# A nanobody against an ArnR1-like winged helix

An arginine projects from a helix of our target, an ArnR1-like winged helix-turn-helix domain-containing protein from Archaeoglobales. It offers a binder a positive charge, hydrogen-bond donors and a long side chain to lean against.

Target sequence: MPKKEKKSVLDYLDSYALQIMKPLKNGETTYSDLMIKSKLVRSNFNKRLGELLKLKLVRVAYSESKRRPFYSLTPAGKRILELLEEIERVYSEQVGELVNKQ

Starting nanobody, 126 residues: QVQLVESGGGLVQAGGSLRLSCAASGRTSSINVMGWFRQAPGKEREIVGAILIAVGFTYYADSVRGRVTISRDYAQNTVYLQMNSLKPEDTAVYYCAASEDFGGFGDDFEDNVDYWGQGTQVTVSS

Backbone model:
């Protein structure tokens, strides 16, 4: 009988994940501000944020100065975001360069 | 649907302790946050605290910080509110709450609650 296939982290790293991770590049933010900056509808935002938290690419902490919880990238999340942005840059430069020469 | 069943309320002396329980049943896999609110007579309902179920992060309101602890029984879909050093000002109806919104803390927490329990009375005598 088929067993549930173990999912790769890559199954969770799409444009929606990027829309959540990019606003966190420069620091922590509140739930509400992150959802606004992500431009995702609430249901997609909650699903993707939950996945990023479970993957430990995003973390939640209580900000004593703001008296509320804040979300931020973990060290792994920061590194993975850099790699995802590099993928996008390479595609744009390599494919865009080829199209422009045609 | 999700149903929330509270237990553990009652009468307790000032300085005492009480533990409330909230068991969730039904389609609980969609629940990401559980927490507690309270409402004293003639007052606005206020958050006591919450827990993000899957990761165990807890949040507590200033009025109870240091006196309460929220914990979970992972296997039973149950969260607890342990209250210590109780004061007469803690007298209220305590409500369990659950949200499908994963980050239901912060600015909009009460507005993100999807399911409410029936409430349980806690009375702290002087």
């Amino acid at each position: 009988m088929p067993k549930k296939e173990k999912k790769s982290v890559l199954d969770y790293l799409d444009s929606y994940a990027l829309q959540i991770m990019k606003p966190l590049k420069n620091g922590e933010t509140t739930y509400s501000d992150l959802m606004i900056k992500s431009k995702l509808v609430r249901s997609n935002f909650n699903k993707r944020l939950g996945e990023l938290l479970k993957l430990k690419l995003v973390r939640v902490a209580y900000s004593e100065s703001k008296r509320r919880p804040f979300y931020s990238l973990t060290p792994a999340g920061k590194r993975i975001l850099e790699l995802l942005e590099e993928i996008e840059r390479v595609y744009s430069e390599q494919v865009g360069e080829l199209v422009n020469k045609q | 649907q999700v149903q929330l069943v509270e237990s553990g309320g009652g009468l307790v002396q000032a300085g005492g302790s009480l533990r409330l329980s909230c068991a969730a049943s039904g389609r609980t896999s969609s629940i990401n946050v559980m927490g507690w609110f309270r409402q004293a007579p003639g007052k606005e309902r206020e958050i006591v605290g919450a827990i993000l179920i899957a990761v165990g992060f807890t949040y507590y309101a200033d009025s109870v910080r240091g006196r309460v602890t929220i914990s979970r029984d992972y296997a039973q879909n149950t969260v607890y509110l342990q209250m210590n050093s109780l004061k007469p000002e803690d007298t209220a109806v305590y409500y369990c709450a659950a949200s499908e919104d994963f980050g239901g803390f912060g600015d909009d927490f009460e507005d993100n609650v999807d399911y409410w329990g029936q409430g349980t009375q806690v009375t702290v005598s002087s």

All structures and binding outcomes here are computed, and none is measured in a laboratory. Numbering runs sequentially along each chain, without an antibody scheme.

In the starting model, the binder's CDR3 loop meets that arginine, R42, through D101 and N112, while binder F102 lies against target G50 and L53. In CDR2, binder F57 and Y59 cover a target strand from V60 to Y62. Each round makes replacements in the parent sequence, the best design so far, and is judged against it.

## CDR3 at the target helix

Round 1. How is the thermodynamic favourability of binding affected by E100S+D101G+F102L in CDR3?

Result: It is predicted to go down. In the parent sequence, binder D101 forms a salt bridge with target R42 and a hydrogen bond with N46, binder F102 rests on the helix, and E100 has no stable partner. The variant cannot be placed reliably, and no single replacement can take the blame.

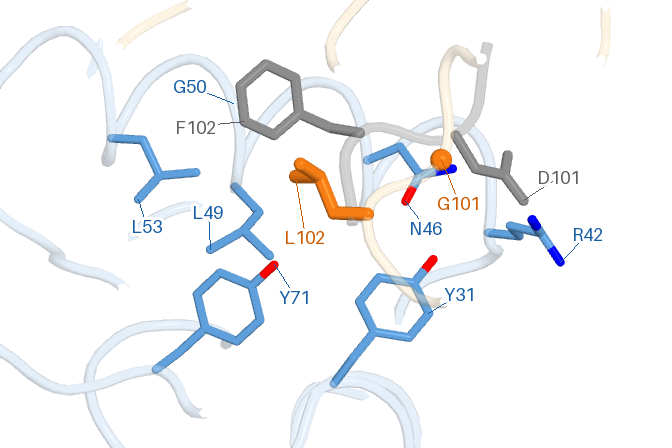
F102L and D101G near target R42, N46 and L53, with old side chains gray, new ones orange and target residues blue. These views use one predicted model apiece and draw its polar contacts as dashes; the discussion ignores those that don't recur across predictions.

Round 2. Could F102L alone boost the binder's affinity?

Result: No, predicted binding stays about level, so the parent sequence stands. The pose shifts, and leucine meets target Y31, L49 and L53 while its backbone bonds to N46 and Y71. Binder D101 loses its hydrogen bond to target N46, so gains and losses may cancel.

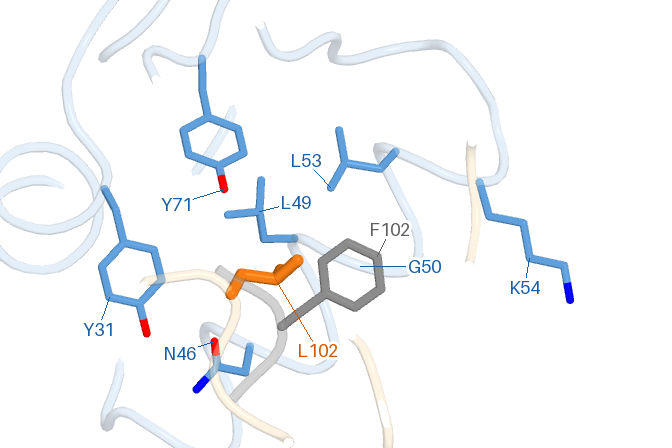
F102L among target Y31, N46, L49, L53 and Y71.

## CDR2 at the target helix

Round 3. How would A54V in CDR2 change the interaction?

Result: It is expected to change little, and the replacement is set aside. Alanine touches target K54, the larger valine also reaches target L53, and binder F102 picks up target L49. Additional contacts need not make a better design.

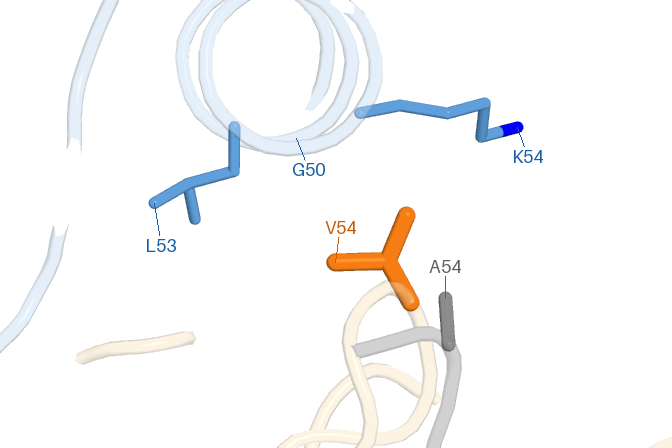
A54V beside target G50, L53 and K54.

## The CDR3 glycines

Round 4. Could G103R give the binder a tighter hold?

Result: No, the prediction is a looser hold. Binder G103 only grazes target Y31 and Y71, and with arginine no dependable pose emerges. A long, positive side chain may fit poorly here, in the neighbourhood of target R42.

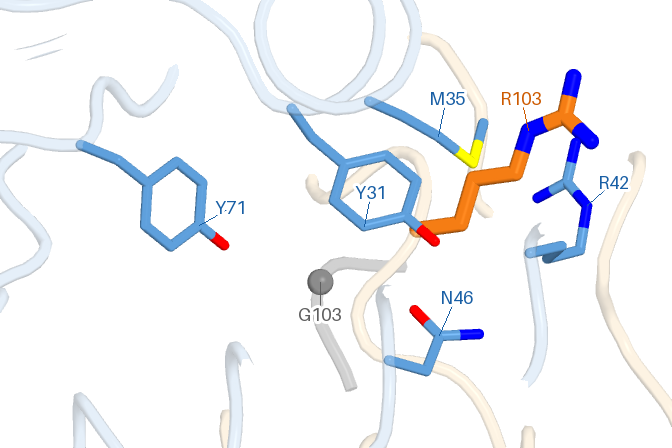
G103R laid onto the parent pose, with target Y31, M35, R42, N46 and Y71.

Round 5. What does G106Y do to the favourability of binding?

Result: Computed favourability falls. Binder G106 has no lasting target contact, and the tyrosine variant finds no convincing placement. The ring may disturb the loop, but the contacts do not explain the loss.

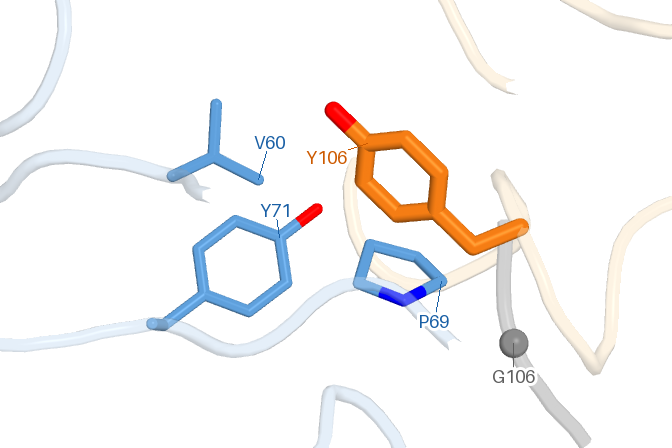
G106Y laid onto the parent pose, with target V60, P69 and Y71.

## Across CDR2 and CDR3

Round 6. Could F57I+Y59T+F102L raise affinity?

Result: No, predicted affinity drops, and the pose becomes uncertain. Three binder rings go at once: F57 from target V60 and A61, Y59 from target Y62, and F102 from the helix. Smaller side chains plausibly cover these surfaces less well, though their effects cannot be separated.

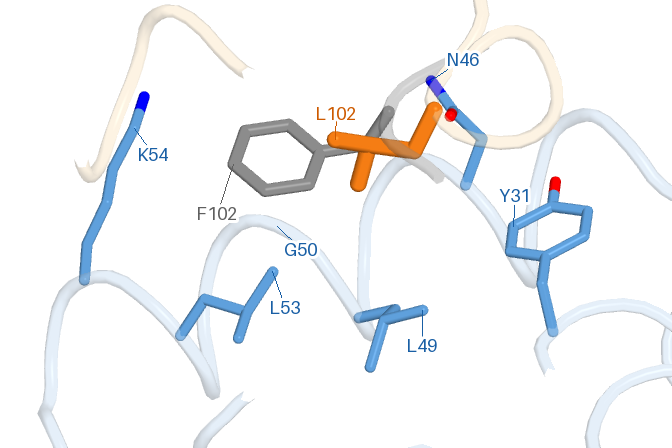
F102L, one of this round's replacements, near target Y31, N46, L49 and L53.

Round 7. How would I53L+D101G+D108E, spanning both loops, alter the interaction?

Result: It is predicted to strengthen, and this variant becomes the parent sequence. Binder position 53 has no consistent target contact before or after. Glycine at 101 gives up the salt bridge to target R42 and the hydrogen bond to N46. Where binder D108 bonds to target S32, the longer glutamate lies against target R68 and forms a salt bridge with it.

Binder F102 also gains target L49 while losing its backbone bond to N46. Glutamate's reach is an attractive explanation, but this round credits only the combination.

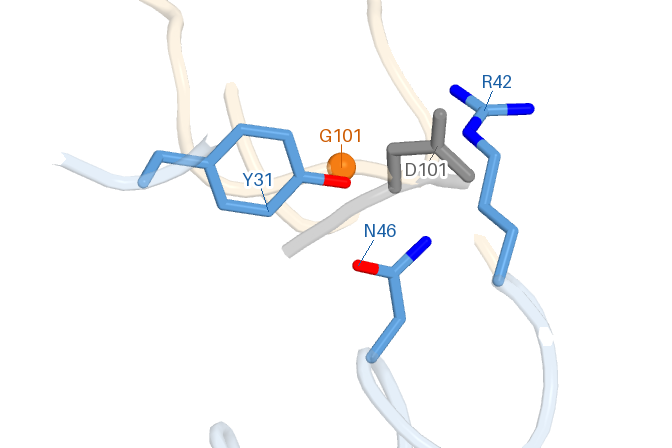
D101G beside target Y31, R42 and N46.

## CDR3 between helices and wing

Round 8. Could D107F tighten the binder's grip?

Result: No, the modelled grip loosens. Binder D107 forms a salt bridge with target R68 and a backbone-to-backbone hydrogen bond with R67, both in the strands of the wing. Phenylalanine cannot pair with that positive charge, which may be why the variant has no trustworthy pose.

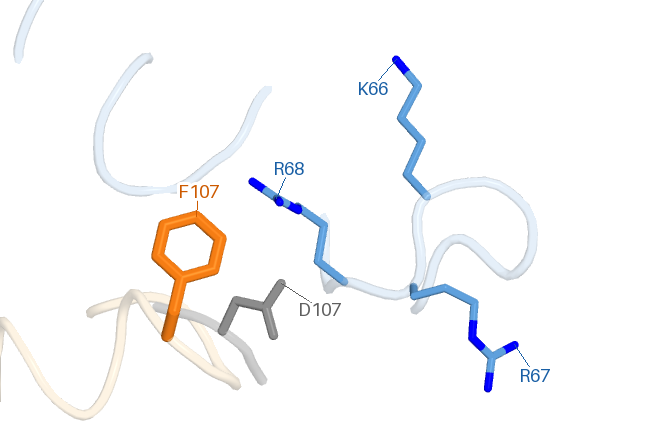
D107F near target K66, R67 and R68.

Round 9. How is the favourability of binding affected by G103R in this parent sequence?

Result: It is predicted to fall steeply. Glycine lightly brushes target Y31 and P69, and arginine again leaves the complex unresolved. Failure in two backgrounds suggests that this spot has little tolerance for arginine's bulk or charge.

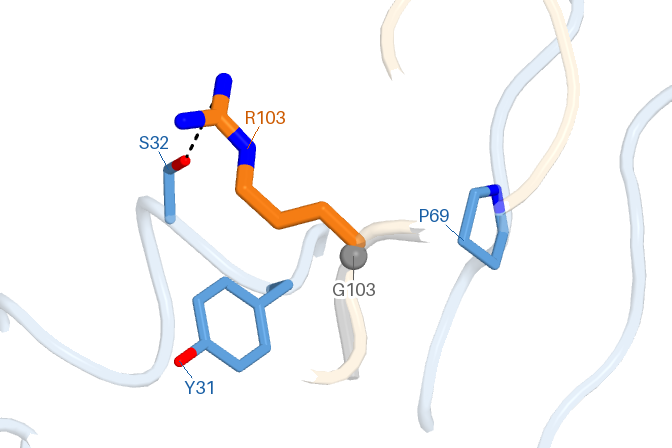
G103R near target Y31, S32 and P69.

Round 10. Could F102L boost affinity in the present background?

Result: No, it is expected to reduce binding. The ring now nestles among target Y31, N46, L49, G50, L53 and Y71. Leucine keeps the backbone bond to Y71 and adds one to N46, but no longer presses against G50 or Y71. The ring seems to matter more here than in round 2, perhaps because it is more fully seated.

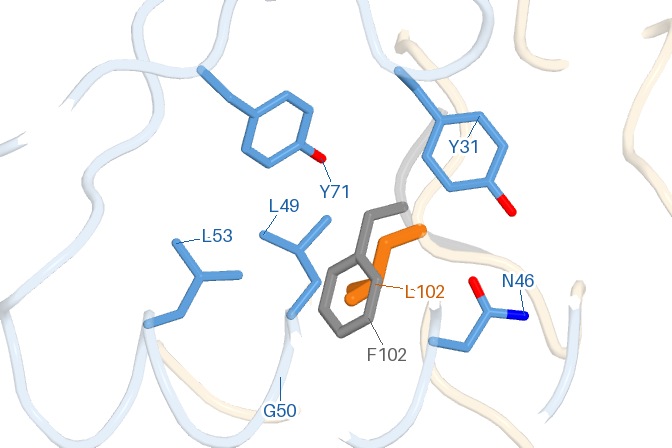
F102L among target Y31, N46, L49, G50, L53 and Y71.

Round 11. How would G106K change the interaction?

Result: The model has it strengthening, and G106K joins the parent sequence. Glycine skims target Y62 and R67, whereas lysine makes no persistent contact. Elsewhere, binder V55 moves from target L53 to V60, binder F57 moves from target V60 to P69, and binder A54 leaves target K54. Binder S99 gains a hydrogen bond to target R42.

The benefit therefore looks indirect. A flexible, water-friendly lysine may suit the loop in a way that tyrosine, tried in another background, does not.

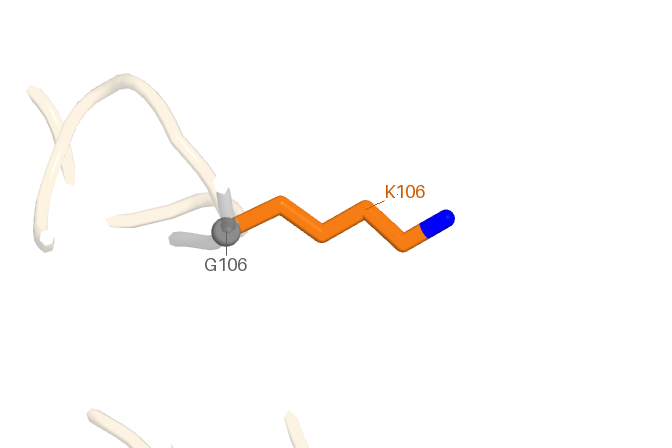
G106K with the old binder laid onto the new pose and no target residue close enough to draw.

Round 12. Could E100S give the binder a firmer hold?

Result: No, the computed hold is looser. Binder E100 only fringes target R42 and N46, and serine keeps just the faint touch on N46. Binder S99 loses its bond to target R42, and binder L52 and V55 come off target V60. Glutamate may help position the loop through longer-range attraction to the arginine.

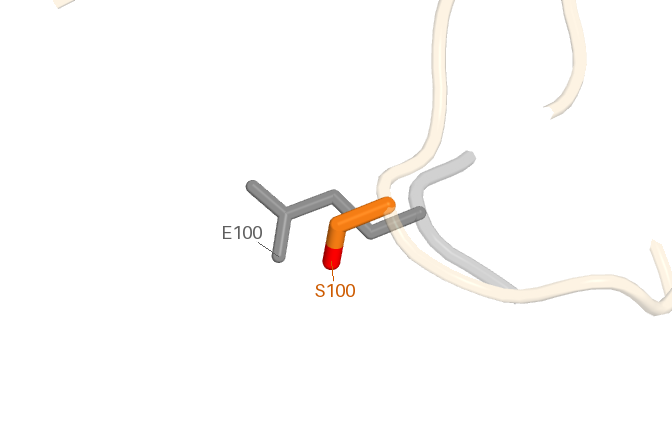
E100S, with no target residue near enough to be shown.

Round 13. What happens to the favourability of binding with F102L+G103P+F105G?

Result: It goes down in the prediction. Leucine loses the ring's packing against target N46 and G50, while proline, like glycine, hardly meets Y31. Binder F105 lies across target R67, R68 and P69, but glycine there merely brushes P69. New contacts from binder F57 and Y59 apparently cannot make up for the lost rings, although proline may also contribute to the loss.

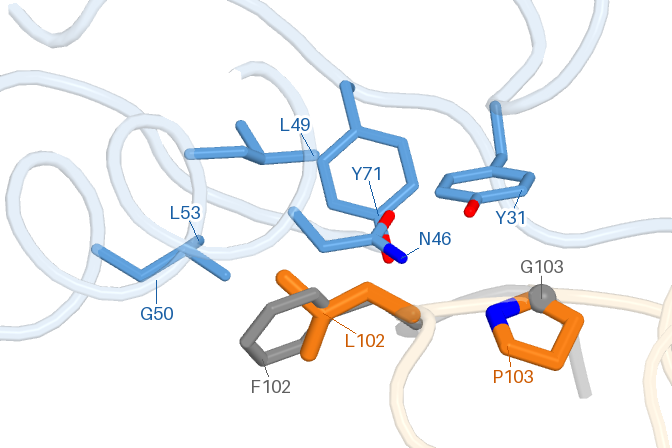
F102L and G103P near target Y31, N46, L49, G50, L53 and Y71.

Round 14. Could E108D, restoring the starting residue, increase affinity?

Result: No, predicted affinity declines. In this parent sequence, binder E108 rests against target Y31 and S32, hydrogen-bonds to their backbones and to the S32 side chain, and pairs with R68. Aspartate keeps the salt bridge, the S32 side-chain bond and the Y31 contact, but loses the backbone bonds and the packing on S32. The charge is identical, so glutamate's extra methylene probably supplies the necessary reach.

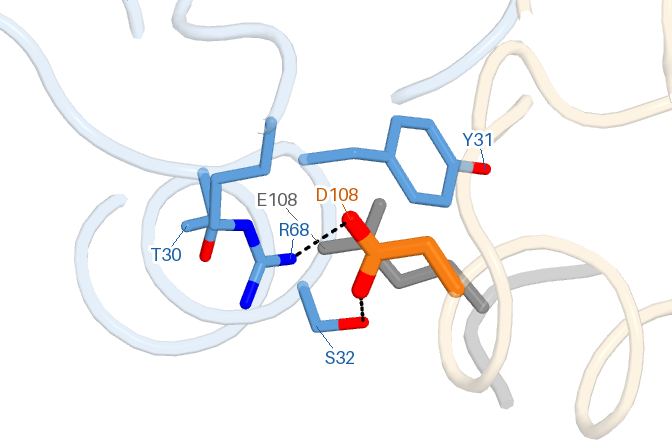
E108D beside target T30, Y31, S32 and R68.

## CDR2 along the target strands

Round 15. How would F57L affect the interaction?

Result: It is predicted to weaken it greatly. Binder F57 spans target Y62 and P69, whereas leucine settles on V60 and A61. Binder V55 loses target V60, binder S99 loses target R42, and binder F105 loses target R68. New contacts, including a salt bridge from binder R65 to target E64, do not compensate. The broad ring may help set the position of both loops.

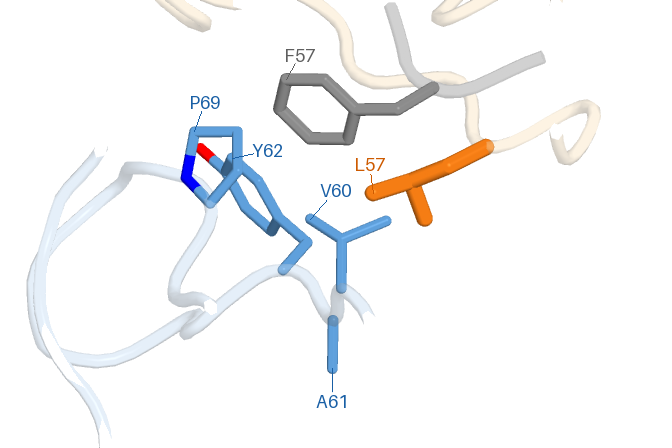
F57L near target V60, A61, Y62 and P69.

Round 16. Could A54V tighten the hold of the current parent sequence?

Result: Yes, a tighter hold is predicted, and the replacement is kept. Alanine now has no regular target partner, and valine just reaches target V60. Binder F57 adds target V60 and A61, so valine may work by helping that ring settle. The same replacement is neutral in round 3, where it faces a different patch.

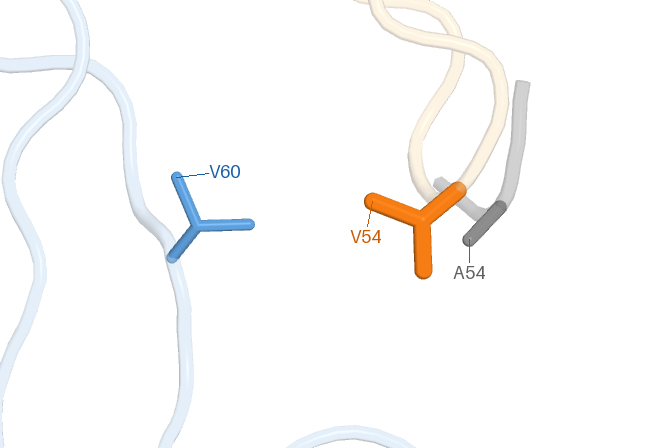
A54V beside target V60.

## What the target wants

The best design carries I53L+A54V+D101G+G106K+D108E. It is predicted to bind far better than the start, with moderate confidence in the modelled interface.

Final sequence: QVQLVESGGGLVQAGGSLRLSCAASGRTSSINVMGWFRQAPGKEREIVGAILLVVGFTYYADSVRGRVTISRDYAQNTVYLQMNSLKPEDTAVYYCAASEGFGGFKDEFEDNVDYWGQGTQVTVSS

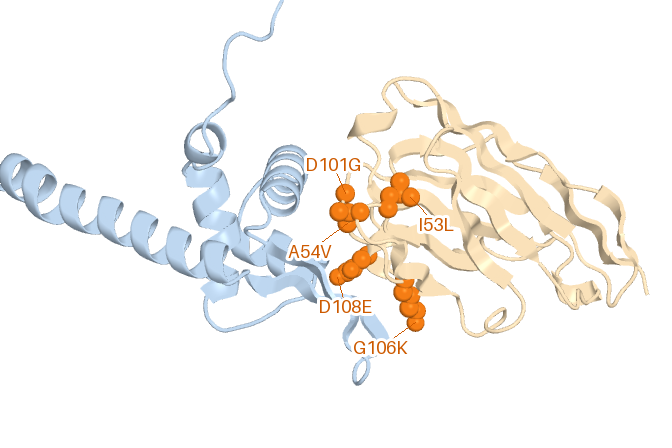
The whole final complex, with the target pale blue, the binder pale orange and side chains that differ from the start as orange spheres.

The predictions favor aromatic rings at binder 57, across target V60, A61, Y62 and P69, and at binder 102, among target Y31, N46, L49, G50 and L53. Binder F105 covers target R68 and P69, though its contribution is never isolated. Aliphatic side chains at binder 52, 54 and 55 gather around target V60.

On the polar side, they favor glutamate at binder 108, long enough to link target R68 with the backbone of Y31 and S32, and they favor keeping the acids at binder 100 and 107. Target R42 is held by hydrogen bonds from binder S99 and N112 and a salt bridge from binder D114. Lysine suits binder 106 without any steady contact of its own.

In the binder, the predictions argue against arginine at 103, tyrosine at 106, phenylalanine at 107, a shorter acid at 108, and leucine in place of a well-seated ring. As A54V and F102L show, a replacement's predicted effect depends on the sequence that receives it.